The target is a glutathione S-transferase C-terminal domain-containing protein from Gammaproteobacteria.

Target sequence: MEWETRARYDESIFFVLTELEQGLWTNGKHRFALPEEHRVSDILPTATFEFNKAVSTLSHWFDGDRFVLGEQFTMADIILAHTLNWAESFEFVVPEKLLNYKNRMYAREACKRALAKAG

Starting minibinder: GESFSSEDRIKELMEEGKEAAIKNEPDEVEELVFLLLIAFSNPGEESYEVDAILRSFLSTITFR

Every structure and binding outcome here comes from computer prediction, not from laboratory measurement.

The binder's Asp51, in its third helix, sits close to another negative charge, the target's Glu21. Does D51H give better predicted affinity than the starting design? Yes, it does. His51 hydrogen-bonds to the target's Glu21 and Trp25 and packs against both. Trading repulsion for a hydrogen-bonding ring probably explains the gain, and this becomes the best design so far.

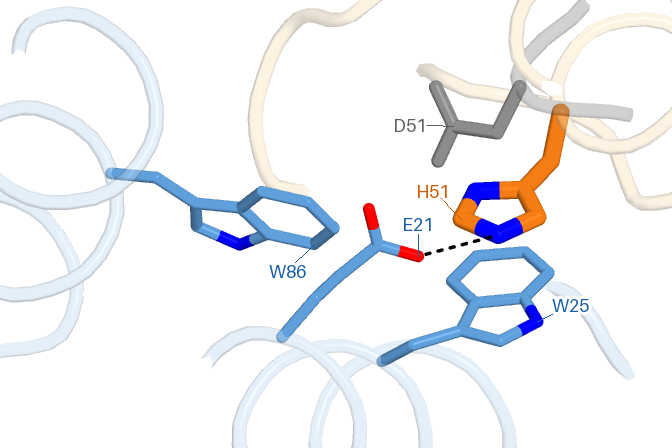
D51H beside the target's Glu21, Trp25 and Trp86, with the old side chain in gray (laid onto the new pose), the new one in orange and target residues in blue. These views use one predicted model apiece and draw its polar contacts as dashes; only those that persist from model to model count as bonds in the text.

In the binder's second helix, Leu37 rests against the target's His82 and makes a backbone hydrogen bond to it. Is L37V likely to hurt the interaction? Yes, it likely does. Valine keeps both contacts, so they offer little explanation, though its shorter, branched side chain may suit the helix or the space less well. Leucine stays.

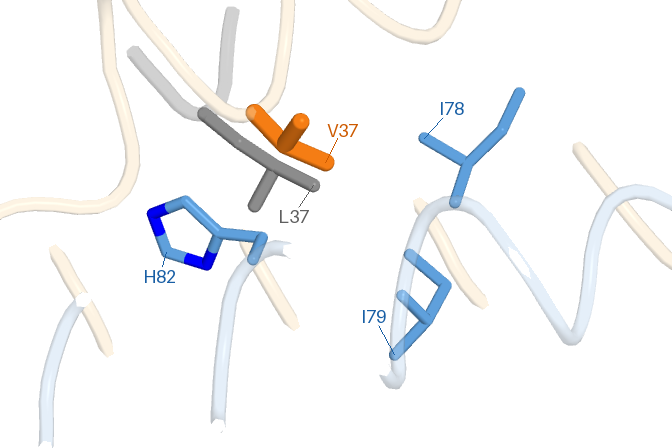
L37V with the target's Ile78, Ile79 and His82.

Back at the binder's His51, which bonds to the target's Glu21 and Trp25, what does H51M do to predicted affinity? It falls. Methionine lies against the target's Trp25 and Trp86 but makes neither hydrogen bond, and the binder's Ser41 loses its bond to the target's His82. Greasy contact alone seems a poor substitute for a polar ring, so histidine remains.

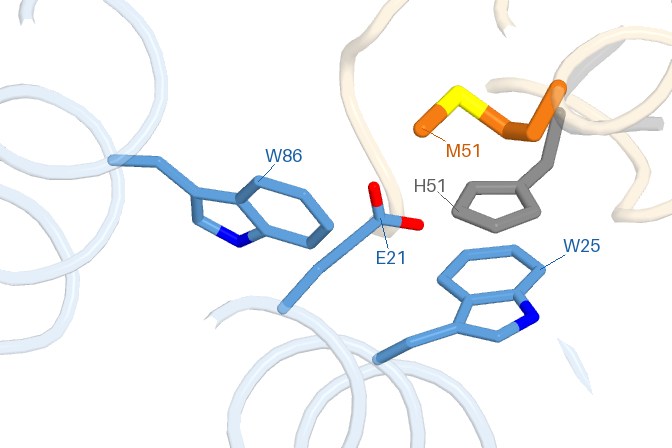
H51M among the target's Glu21, Trp25 and Trp86.

The binder's Glu30, in helix two, lies against the target's Phe73, Ile78 and Ala110 and forms a salt bridge with Arg108. How does E30L affect the modelled bound state? It is greatly destabilised, and the mutation is dropped. The prediction finds no reliable placement for the binder, so there are no new contacts to read. Leucine could plausibly supply packing, which makes the missing charge the likelier problem.

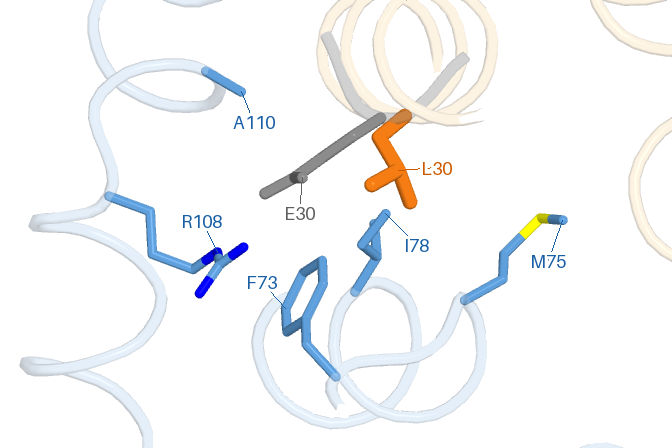
E30L and the target's Phe73, Met75, Ile78, Arg108 and Ala110.

Near the end of helix three, the binder's Thr62 only grazes the target's Arg6 and Tyr9. Is T62A predicted to be a gain-of-affinity mutation? Yes, predicted affinity improves. Ala62 makes a backbone hydrogen bond to Tyr9, while neighbouring Phe63 leaves the target's Thr74, touches Asp10 and forms a backbone hydrogen bond with Arg6. A smaller side chain may let the binder's tail settle against this target helix. T62A joins D51H in the best design so far.

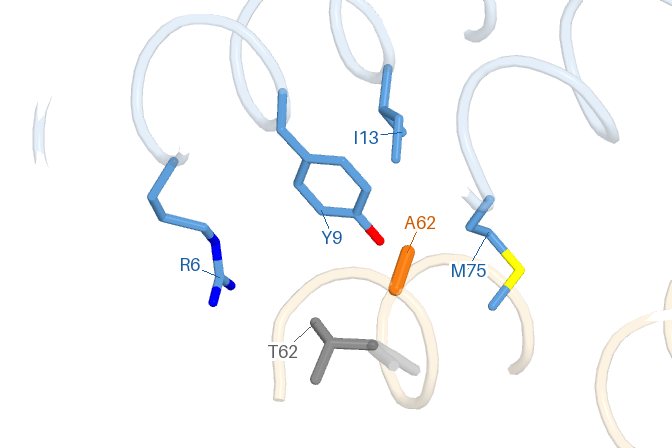
T62A near the target's Arg6, Tyr9, Ile13 and Met75.

Ser41, in the binder's loop between helices two and three, has a backbone hydrogen bond with the target's His82. Does S41Q give better predicted affinity than the best design so far? No, it is far poorer. Glutamine leans on His82 and bonds to the target's Asn85, but the backbone bond disappears, and the binder's Pro43 loses touch with the target's Trp86. The longer side chain probably displaces the loop, and serine is retained.

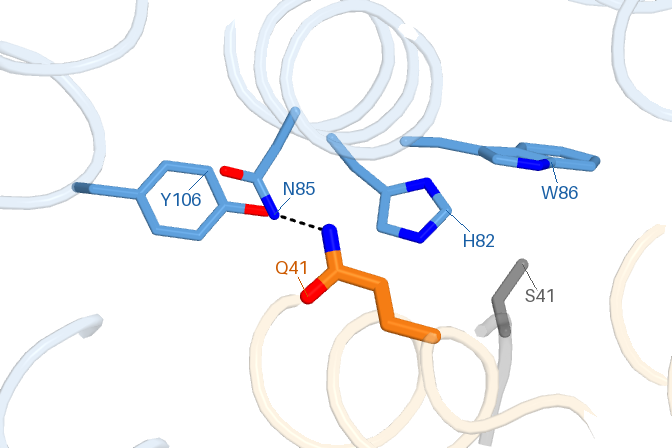
S41Q with the target's His82, Asn85, Trp86 and Tyr106, the old binder laid onto the new pose.

The binder's Arg55, in helix three, forms a salt bridge with the target's Glu21. Would R55K be expected to harm the interaction? Yes, it is expected to. Lysine keeps the salt bridge and adds contact with the target's Leu17, so the contacts do not account for the drop. Arginine's broader charged group may simply pair better with glutamate, and it stays.

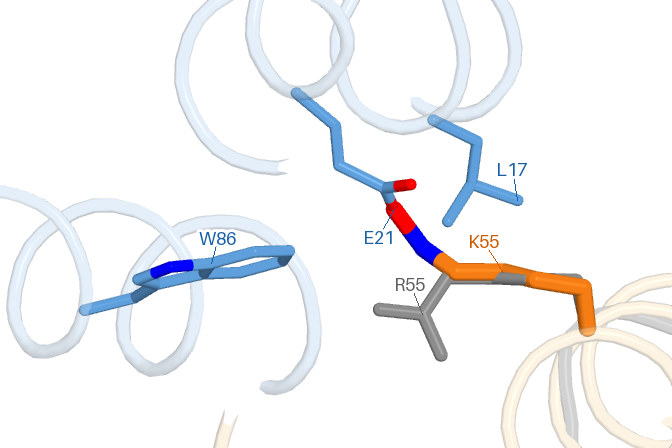
R55K beside the target's Leu17, Glu21 and Trp86.

The binder's Leu37 still packs against the target's His82 and holds its backbone bond there. How does predicted affinity change with L37F? It declines. The ring touches the target's Ile79 as well as His82, but the hydrogen bond is gone, perhaps because the extra bulk pushes the helix away. With valine also faring worse, leucine looks like the best fit of the three and is kept.

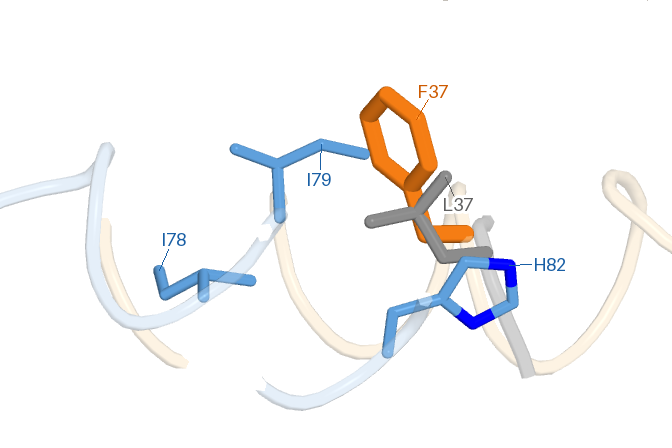
L37F against the target's Ile78, Ile79 and His82.

The binder's Ala62 makes a backbone hydrogen bond to the target's Tyr9. What is the impact of A62K on the predicted bound state? It is destabilised. Lysine brings a positive charge close to the target's Arg6, the Tyr9 bond vanishes, and the binder's Phe63 loses its hold on Arg6, Asp10 and Ile13. Repulsion and added length probably unseat the tail, so alanine remains.

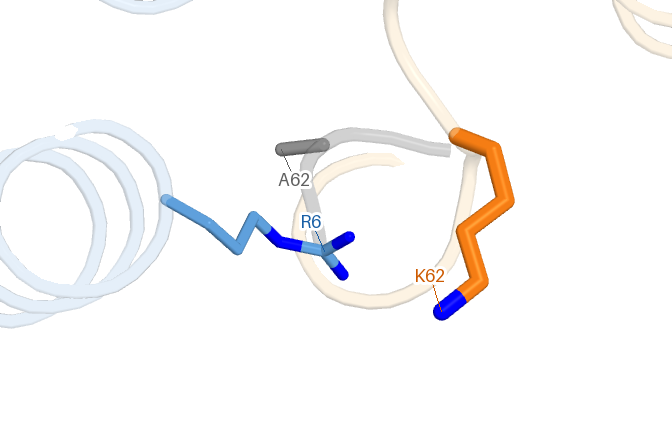
A62K near the target's Arg6, the old binder laid onto the new pose.

In helix two, the binder's Phe34 packs against the target's Ile78 and Cys111, and its Ile38 against Tyr106 and Leu115. The binder's Glu46, in the loop, just brushes the target's Ala33. Do F34P, I38L and E46K together raise predicted affinity? No, they reduce it sharply, and none is kept. No dependable complex emerges. Proline is the natural suspect, since it removes an aromatic ring and tends to break helices, but this trial cannot separate the three.

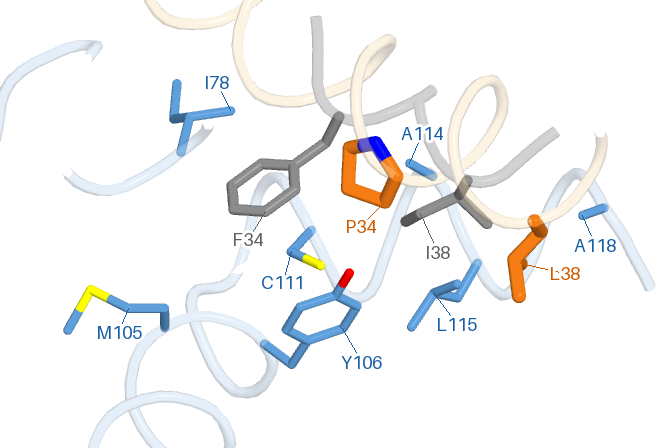
F34P and I38L with the target's Ile78, Met105, Tyr106, Cys111, Ala114, Leu115 and Ala118.

Along helix three, the binder's Tyr48 lies against the target's Trp25, Lys29 and Leu34, its Ser59 has no consistent partner, and its Ile61 touches the target's Met75. Do Y48E, S59I and I61V give better predicted affinity than the best design so far? Yes, and all three are carried forward. Glu48 only skims the patch around Trp25 and Lys29, Ile59 grazes the target's Leu17, and Val61 still meets Met75. The binder's Phe63 gains contact with Tyr9 but loses its backbone bond to Arg6. These shifts give no clear reason for the gain, and no single mutation can claim it.

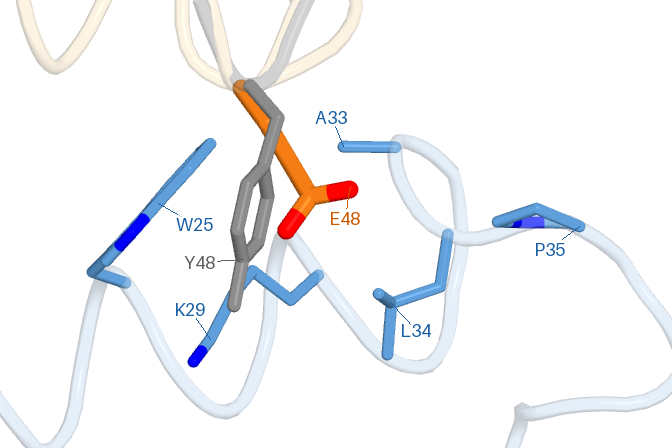
Y48E near the target's Trp25, Lys29, Ala33, Leu34 and Pro35.

The binder's Val33, in helix two, touches the target's Met75 and Ile78. At the binder's tail, Ala62 bonds to the target's Tyr9, and Phe63 nestles among Tyr9, Asp10, Ile13 and Phe14. Are V33F, A62S and F63Y together likely to hurt binding? Yes, the prediction is much worse, and they are discarded. Phe33 keeps valine's partners, Ser62 bonds through the backbone to Arg6 and touches Tyr9 and Ile13, and Tyr63 retains only Asp10. Losing the hydrophobic seat of residue 63 may be the cost, though any of the mutations could contribute.

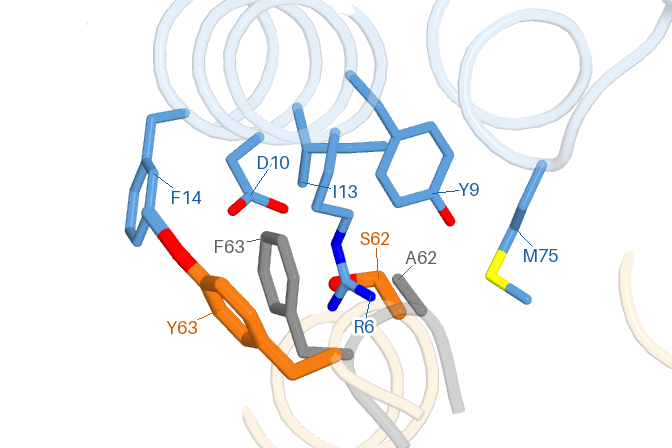
F63Y and A62S with the target's Arg6, Tyr9, Asp10, Ile13, Phe14 and Met75.

The binder's Glu30 pairs with the target's Arg108 amid nonpolar contacts, its Ser41 bonds to His82, and its His51 bonds to Glu21 while resting on Trp25. What happens to predicted affinity with E30W, S41Q and H51V? It falls steeply, and the set is rejected. The model cannot place the binder with confidence. Blame cannot be divided, but S41Q has already fared badly alone, as have other nonpolar replacements at positions 30 and 51.

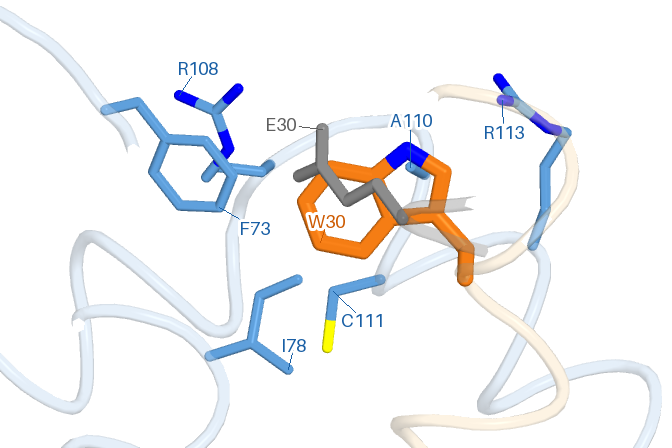
E30W with the target's Phe73, Ile78, Arg108, Ala110, Cys111 and Arg113, the variant laid onto the earlier design's pose.

In helix two, the binder's Glu31 forms salt bridges with the target's Arg113 and Lys117 and packs against Ala110 and Ala114. Its Glu46 lightly touches the target's Trp25, Ala33 and Trp86, and its Leu58, in helix three, sits on Ile79. How do E31D, E46L and L58E affect the modelled bound state? It is severely destabilised, so none goes forward. Again no trustworthy pose appears. Aspartate may be too short for the salt bridges, and a charge at 58 would face a greasy residue, but neither idea is tested alone.

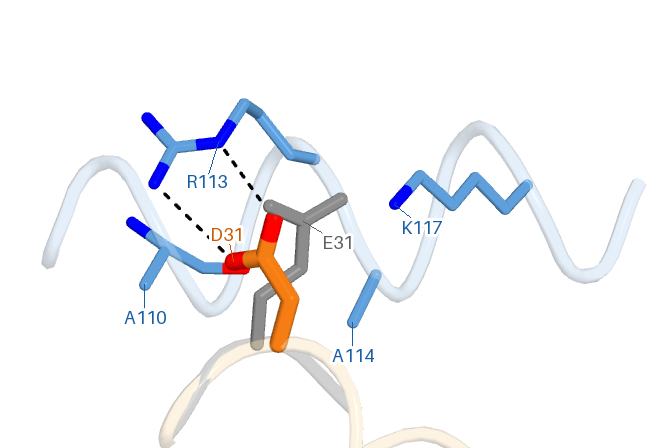
E31D beside the target's Ala110, Arg113, Ala114 and Lys117.

The binder's Glu31 pairs with the target's Arg113 and Lys117, its Phe34 contacts Ile78 and Cys111, and its Phe63 fills the patch around Ile13 and Phe14. Is the combination of E31R, F34L and F63L a predicted gain in affinity? No, it is a loss, and it is set aside. Arg31 finds no stable partner, Leu34 touches the target's Ile78 and Ala110, and Leu63 keeps its predecessor's contacts while adding a backbone bond to Arg6. The binder's Glu30 and Val33 also lose some packing. Charge reversal beside a positive patch is a plausible cause, though it is not isolated.

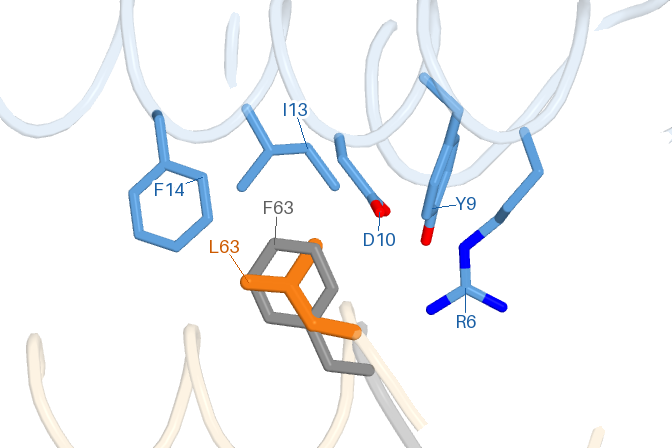
F63L among the target's Arg6, Tyr9, Asp10, Ile13 and Phe14.

The binder's Ser41 keeps its backbone bond to the target's His82 now that positions 48, 59 and 61 have changed. Does S41Q give better predicted affinity in this setting? No, it is poorer, though by less than before. Glutamine packs against the target's His82 and Trp86 but again forfeits the backbone bond, and the binder's Ile38 loses contact with the target's Tyr106. The repeat suggests that this loop needs a small residue, and serine stays.

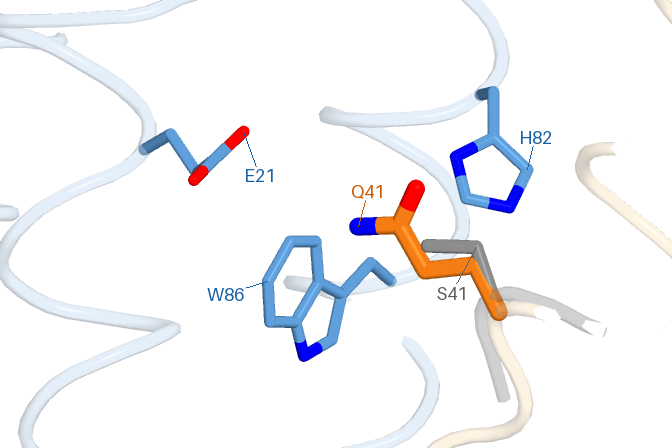
S41Q with the target's Glu21, His82 and Trp86.

The best design overall carries Y48E, D51H, S59I, I61V and T62A. It is predicted to bind far better than the starting design, with a confidently modelled interface.

Final sequence: GESFSSEDRIKELMEEGKEAAIKNEPDEVEELVFLLLIAFSNPGEESEEVHAILRSFLITVAFR

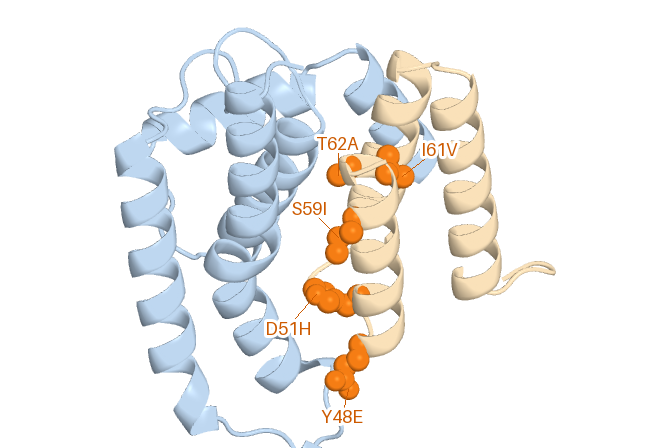
The final complex, with the target in pale blue, the binder in pale orange and the side chains that differ from the start as orange spheres.

The predictions favor a binder whose second helix combines acidic and hydrophobic side chains. Its Asp27, Glu30 and Glu31 meet the target's positive patch of Arg108, Arg113 and Lys117, while its Val33, Phe34, Leu35 and Ile38 cover the nonpolar surface that includes Met75, Ile78, Cys111, Ala114 and Leu115. At the target's His82, they favor leucine at binder position 37 and a small serine at 41, both with their backbone hydrogen bonds intact, with the binder's Pro43 resting on the target's Trp86 and Phe90.

On helix three, the favored partners for the target's Glu21 are histidine at 51 and arginine at 55. The binder's Leu58 and Val61 supply hydrophobic packing, and a small alanine at 62 appears to let Phe63 settle by the target's Tyr9, Ile13 and Phe14. The predictions argue against like charges next to the target's Glu21 or Arg6, extra bulk at binder positions 37, 41 and 62, and giving up the polar interactions at 30 and 51 for hydrophobic contact alone.